# Interface mutations in a nanobody designed against human ZC3H12B

The target was the RNase NYN domain of the probable human ribonuclease ZC3H12B. The site comprised two loops rich in charged residues, together with neighboring helices and strands.

Target sequence: LRPVVIDGSNVAMSHGNKEEFSCRGIQLAVDWFLDKGHKDITVFVPAWRKEQSRPDAPITDQDILRKLEKEKILVFTPSRRVQGRRVVCYDDRFIVKLAFDSDGIIVSNDNYRDLQVEKPEWKKFIEERLLMYSFVNDKFMPPDDPLGRHGPSLEN

Starting nanobody sequence: QVQLQESGGGLVQPGSSLRLSCAASGFDFDGYRMHWVRQAPGKGPEWVSSISYRSKYIVYATSVKGRFSISRDNPSKTLYLQMNSLRPEDSAVYYCAARSPYGPSRDELDFDYRGQGTQVTVSS

Predicted complex (target, then binder):
Amino acid sequence: LRPVVIDGSNVAMSHGNKEEFSCRGIQLAVDWFLDKGHKDITVFVPAWRKEQSRPDAPITDQDILRKLEKEKILVFTPSRRVQGRRVVCYDDRFIVKLAFDSDGIIVSNDNYRDLQVEKPEWKKFIEERLLMYSFVNDKFMPPDDPLGRHGPSLEN
Amino acid sequence: QVQLQESGGGLVQPGSSLRLSCAASGFDFDGYRMHWVRQAPGKGPEWVSSISYRSKYIVYATSVKGRFSISRDNPSKTLYLQMNSLRPEDSAVYYCAARSPYGPSRDELDFDYRGQGTQVTVSS
Repeated sequence: LRPVVIDGSNVAMSHGNKEEFSCRGIQLAVDWFLDKGHKDITVFVPAWRKEQSRPDAPITDQDILRKLEKEKILVFTPSRRVQGRRVVCYDDRFIVKLAFDSDGIIVSNDNYRDLQVEKPEWKKFIEERLLMYSFVNDKFMPPDDPLGRHGPSLEN
Repeated sequence: QVQLQESGGGLVQPGSSLRLSCAASGFDFDGYRMHWVRQAPGKGPEWVSSISYRSKYIVYATSVKGRFSISRDNPSKTLYLQMNSLRPEDSAVYYCAARSPYGPSRDELDFDYRGQGTQVTVSS
């Protein structure tokens, strides 16, 4: 089975119906891959998501982030503040780079278009290895074709 | 083609009210968190307010809290800013802006789309 790299922000916001960062969505996606027998799962989430929930950046079930970090599934990407402004960058680079270097798949509904332009060697990889998905309530639903007709093959 | 078109600005006296509108087209407005940002002459941009796509989460800058009210009408693809008790320091070009919930982590003022703005001038 290919390594699985999950865009944590994309999954959490999708489960949260774009209203909130729902950490439960991350757990549901991780559990789906675990139930399919995947052992090499990495979730990237920006480190600033450890901050207390605010109305302009609402987050739910935040304890899940630390739980998954302890299980070595979730990795926080660097973020910092400069002159009081949050300067966050690079989580999409961590996601794509790890998946590219490990011959894995990317779980996200983001096409990473800026990265495709910046790094042409990543363009073909993203086009072939992006696994899009939907949530129906608490059901994580990637494409129903395990042979990859509508997404990447999970098997190498 | 994405467009955000602000309107409703003008010259008013202190204490007056104005209502700004932003008409959106060319993207899935209903799926975007919407924002108002303002920029006074000689200053950097200042975030004013944000609203989630179903209005569950609304937030204001401290400088406008209690005086301004953000709202959206998803059927008409329109964002609003009701500005009450206007002060000379509220004078600025006001911009409508959109940020996708799915993109990479970004600076708090880094938006996918931004309009050309509408001028608000508050002078005695």

All structures and changes in binding described here came from computation, not experiment. Each variant was made from the working design, the best one up to that point, and compared with it. Residues are numbered sequentially along each chain, without an antibody numbering scheme.

## 1. Variant Y53W

Compared with the starting design, the binder carrying Y53W showed a large gain in predicted affinity. The starting nanobody could not be placed reliably on the target, whereas W53, in CDR2, packed against target K18 and E19 and hydrogen-bonded to E19 and the N17 backbone. The broader indole ring may have seated CDR2 better on this loop. Y53W was carried forward.

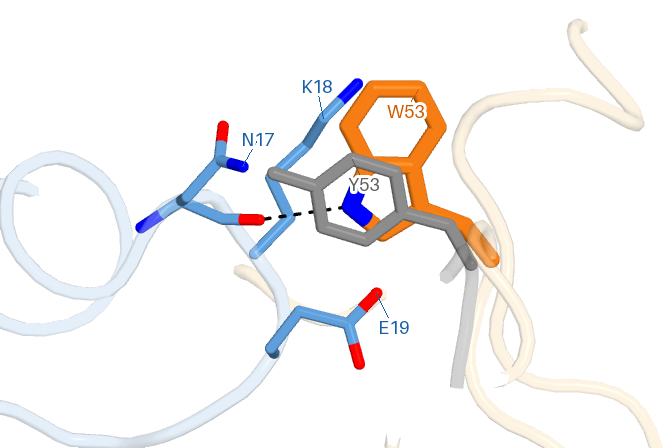
Y53W beside target N17, K18 and E19, with the old side chain in gray, the new one in orange and target residues in blue. Dashes in these pictures mark polar contacts in a single prediction; the discussion ignores those that don't recur across predictions.

## 2. Variant S52L/Y57K

Our calculations indicated that S52L with Y57K strongly disfavored complex formation. In CDR2, S52 had hydrogen-bonded to target E19, while Y57 had lain against E19, E20 and P58 and hydrogen-bonded to E20. With both hydroxyl groups gone, no dependable binding mode emerged, although neither mutation could be blamed individually. Both were discarded.

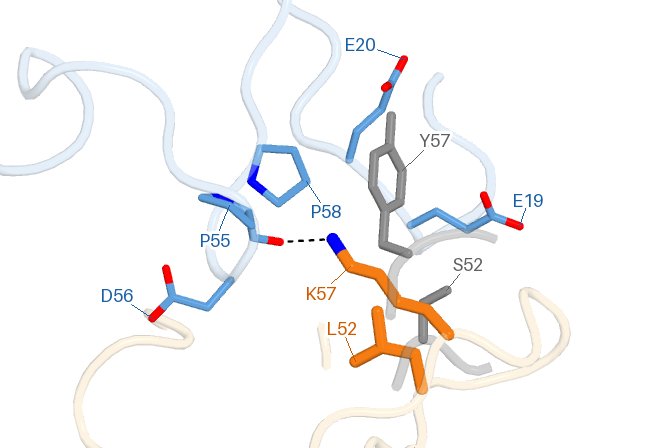
S52L and Y57K with target E19, E20, P55, D56 and P58.

## 3. Variant K56N

With K56N, predicted binding went down. CDR2 residue K56 had rested against target E19, and asparagine kept that contact while adding a hydrogen bond. Other contacts formed nearby, but binder Y57 lost its packing against target E20. Removing a positive charge beside two glutamates may have outweighed the gains. K56 was retained.

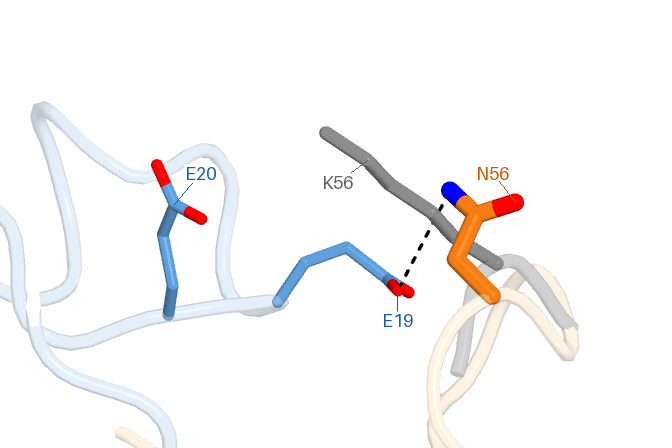
K56N near target E19 and E20.

## 4. Variant W53K

W53K sharply lowered the binder's predicted affinity. Tryptophan had engaged target N17, K18 and E19, whereas the lysine variant had no reliable placement. A flexible cation apparently could not replace the broad ring, even near an acidic residue. W53 stayed.

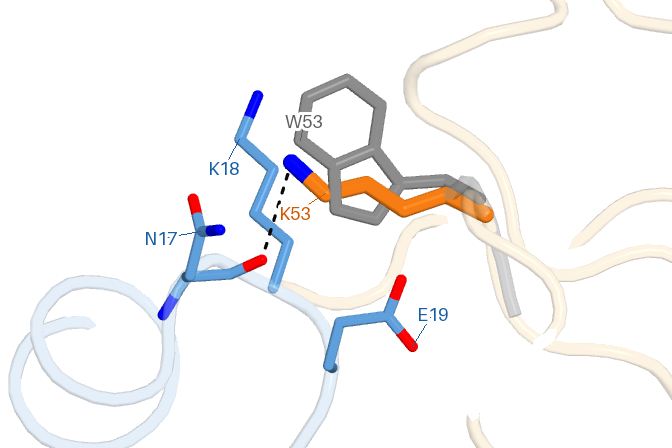
W53K with target N17, K18 and E19.

## 5. Variant P101I/R106W

As a result of P101I and R106W, both in CDR3, computed affinity increased. P101 had contacted target K18, and isoleucine reached M13 as well. R106 had only grazed target R86 and V88, whereas tryptophan packed against W48, E51, S79, R81 and R86 and hydrogen-bonded to E51. The binder also shifted on the target, rearranging its hydrogen bonds to E19. Greater burial of nonpolar surface plausibly helped, but this variant did not separate the two mutations. Both entered the working design.

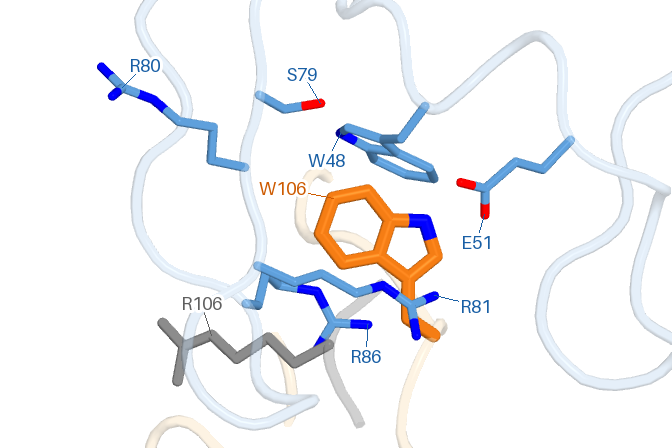
R106W among target W48, E51, S79, R80, R81 and R86, with the previous binder superimposed on the new pose.

## 6. Variant R54L

Relative to the working design, the binder carrying R54L showed a slight gain in predicted affinity. This CDR2 position kept its backbone hydrogen bond to target E19, and leucine added packing against the same residue. Binder D30 also formed a salt bridge with target K18, so the benefit may have been partly indirect. R54L was kept.

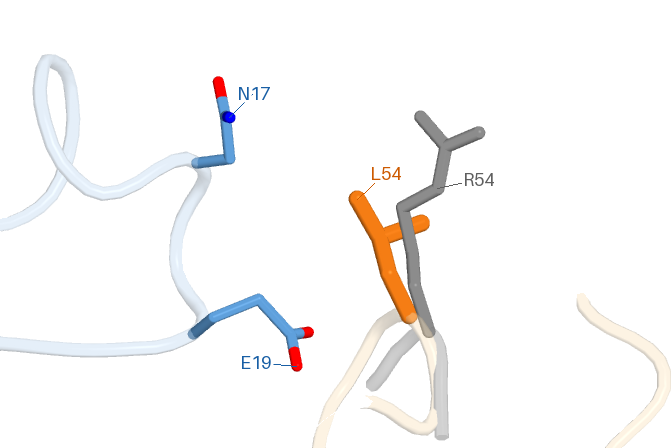
Binder mutation R54L beside target N17 and E19.

## 7. Variant Y102Q/G103Y

The calculations indicated that Y102Q with G103Y strongly disfavored association. In CDR3, Y102 had packed against the target's helical residues S9 and M13, but glutamine made no persistent contact. G103 had skimmed target W48, and the much larger tyrosine merely brushed R86 and V87. The pair seemingly gave up useful packing for little in return, and neither mutation was adopted.

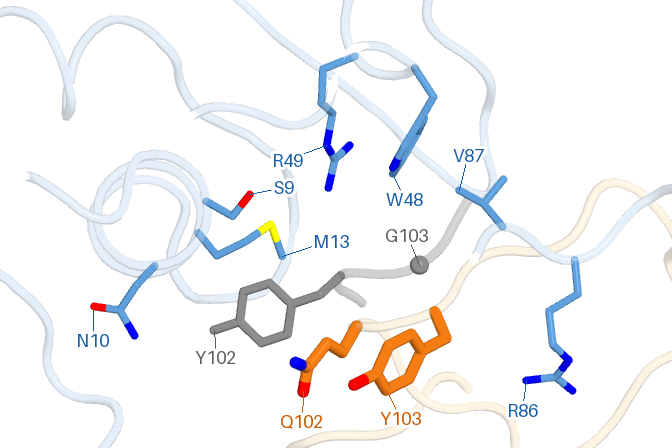
Y102Q and G103Y with target S9, N10, M13, W48, R49, R86 and V87.

## 8. Variant W106R

With the reversion W106R, modelled binding went down slightly. Tryptophan had spanned target W48, E51 and S79 through R81. Arginine packed only against E51, forming a salt bridge that may have been offset by the like charge of nearby target R81. This isolated a modest advantage for W106, which was retained.

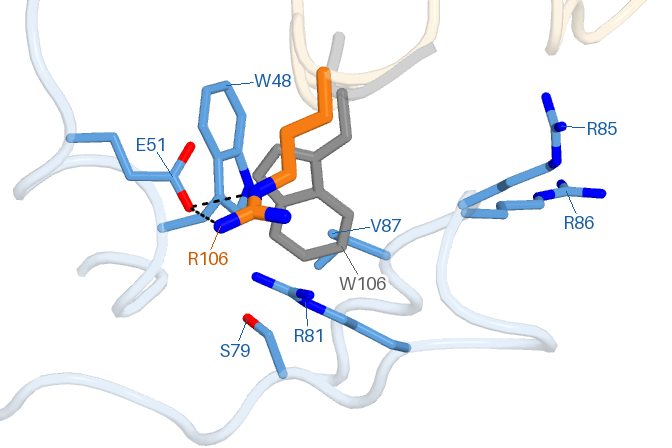
W106R with target residues including W48, E51, S79 and R81.

## 9. Variant S105V

S105V slightly raised the binder's predicted affinity. This CDR3 position exchanged a backbone hydrogen bond to target R54 for packing against D56, and binder R33 gained contact with target P58. The branched side chain may have fitted this loop a little more closely. S105V joined the working design.

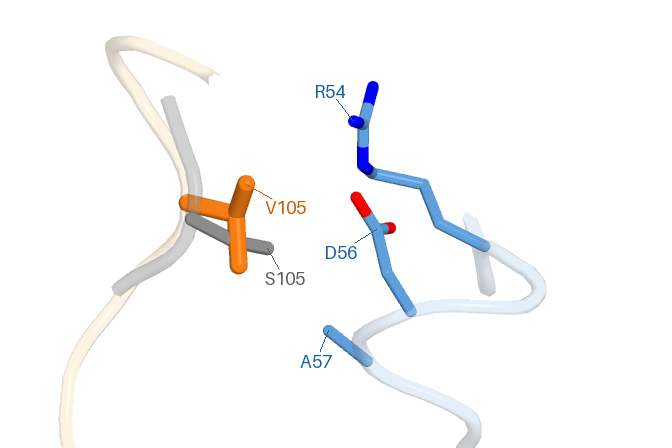
S105V beside target R54, D56 and A57.

## 10. Variant R33Y/Y102N

As a result of R33Y and Y102N, computed affinity decreased steeply. In CDR1, R33 had hydrogen-bonded to the backbones of target E19 and D56, bridging the two loops. Tyrosine packed against both loops but kept only the bond to E19. In CDR3, N102 made marginal contacts where Y102 had rested on target S9 and M13. Either loss could have contributed, and both mutations were dropped.

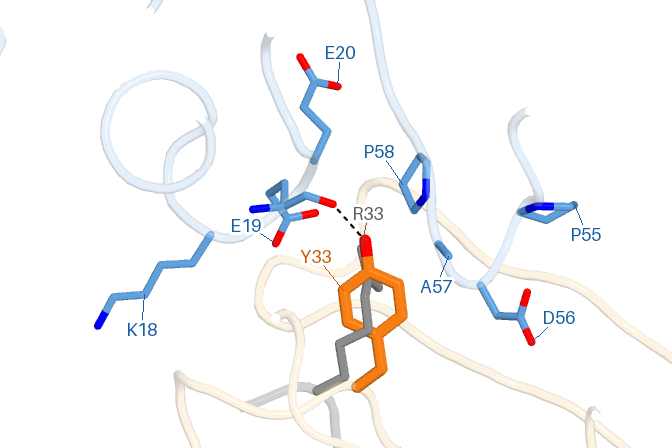
R33Y with target K18 through E20 and P55 through P58.

## 11. Variant I101E

Compared with the working design, the binder carrying I101E showed a loss of predicted affinity. Glutamate preserved the contact with target M13 and the backbone hydrogen bond to R49, but no longer packed against K18, which also lost its salt bridge to binder D30. Despite the nearby lysine, the position appeared to suit a nonpolar side chain better. I101 remained.

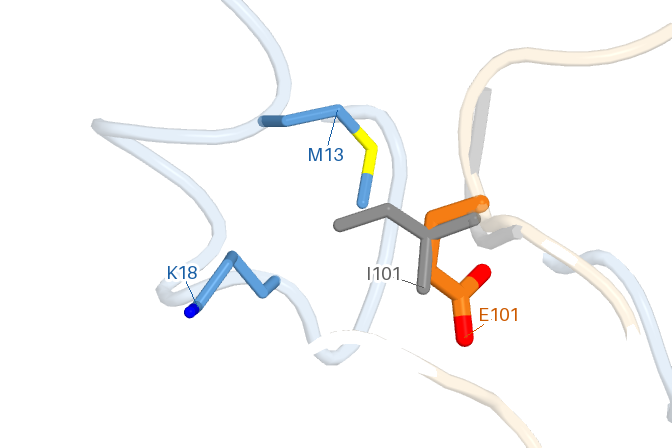
I101E near target M13 and K18.

## 12. Variant W53N

Our calculations indicated that W53N strongly disfavored complex formation. Like tryptophan, asparagine contacted target K18 and made a backbone hydrogen bond to E19, and it added a bond to the K18 backbone. These local contacts did not explain the decline. The smaller side chain may have supported its surroundings less well, since binder D30 lost contact with target K18, as did binder R33 with target P58. W53 was kept.

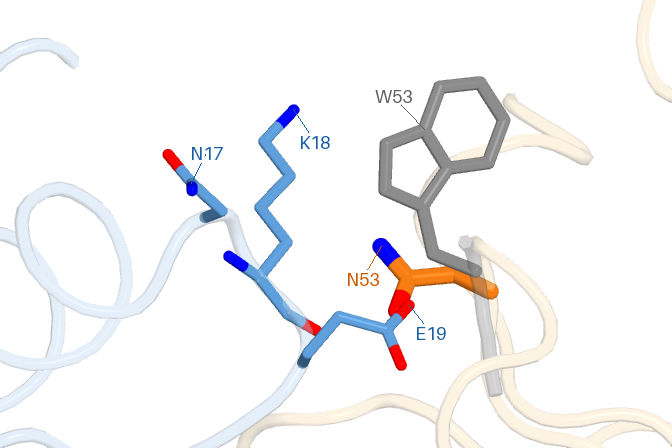
W53N with target N17, K18 and E19.

## 13. Variant W106Y

With W106Y, predicted binding dipped slightly. Tyrosine maintained packing against target W48 and E51 and the hydrogen bond to E51, but contacted V87 instead of S79 and R81. The smaller ring seemed to reproduce most of tryptophan's role. The working design was unchanged.

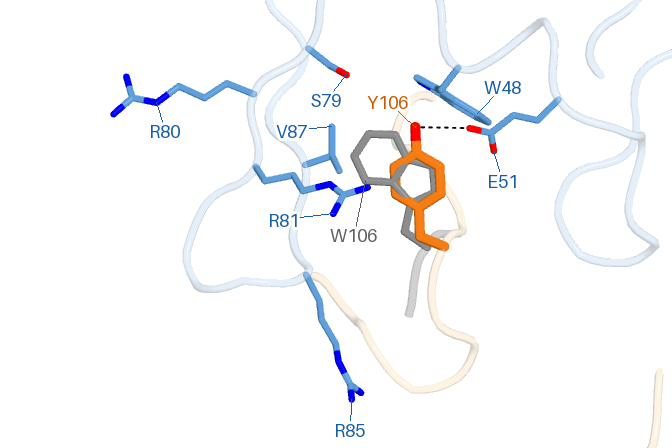
W106Y with target residues including W48, E51, S79, R81 and V87.

## 14. Variant S55Y

S55Y left the binder's predicted affinity essentially unchanged. Serine and tyrosine alike made only glancing contact with target E19, suggesting that this CDR2 position lay at the rim of the interface. The mutation was not adopted.

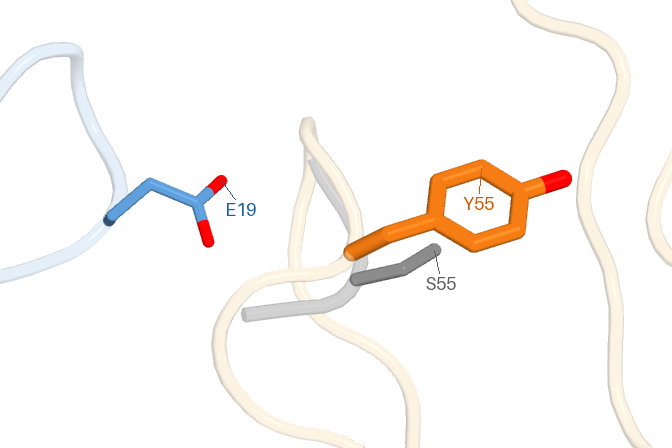
S55Y near target E19.

## 15. Variant Y102I

As a result of Y102I, computed affinity decreased. Tyrosine's packing against target S9 and M13 gave way to faint contacts with M13, W48 and R49, and binder R33 lost its hydrogen bond to the target E19 backbone. Hydrophobicity alone appeared insufficient without the ring's reach or shape. Y102 was retained.

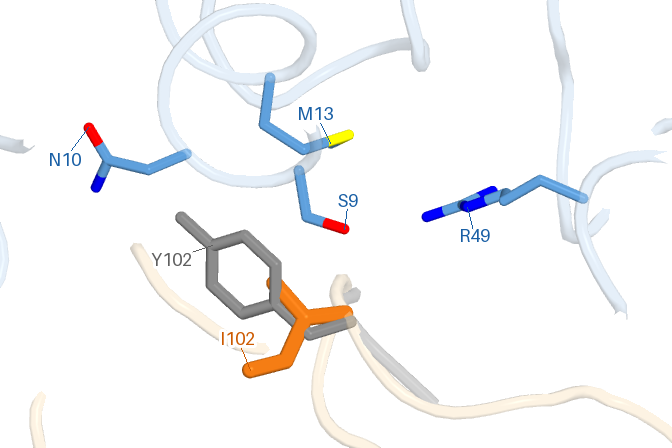
Y102I with target S9, N10, M13 and R49.

## The best design and what the target favors

The best design carried Y53W, R54L, P101I, S105V and R106W. Its predicted binding was far better than that of the starting nanobody, and its interface was modelled with confidence.

Final sequence: QVQLQESGGGLVQPGSSLRLSCAASGFDFDGYRMHWVRQAPGKGPEWVSSISWLSKYIVYATSVKGRFSISRDNPSKTLYLQMNSLRPEDSAVYYCAARSIYGPVWDELDFDYRGQGTQVTVSS

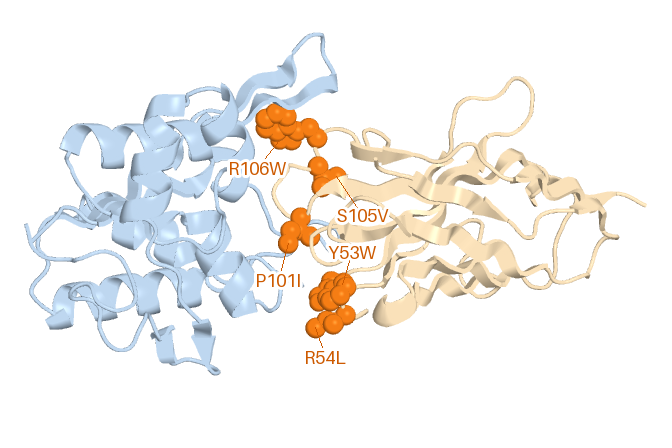
The final complex, with the target in pale blue, the binder in pale orange and side chains that differ from the start as orange spheres.

In CDR2, the predictions favored tryptophan at binder position 53, against target K18, far above tyrosine, lysine or asparagine. Around it, they favored partners for target E19 and E20: a positive charge at 56, leucine at 54 by a small margin, and the hydroxyl-bearing S52 and Y57, tested only as a pair. In CDR1, D30 paired with target K18 and R33 linked the two target loops, although neither contribution was isolated.

In CDR3, the predictions favored nonpolar I101 and aromatic Y102 over target M13. Smaller preferences emerged for V105 against target D56 and for W106, a large ring able to hydrogen-bond, beside target W48 and E51. They argued against an acid at binder position 101, removal of the charge at 56, and loss of the rings at 53 or 102. Even on this highly charged surface, a new hydrogen bond or salt bridge did not by itself ensure better predicted binding.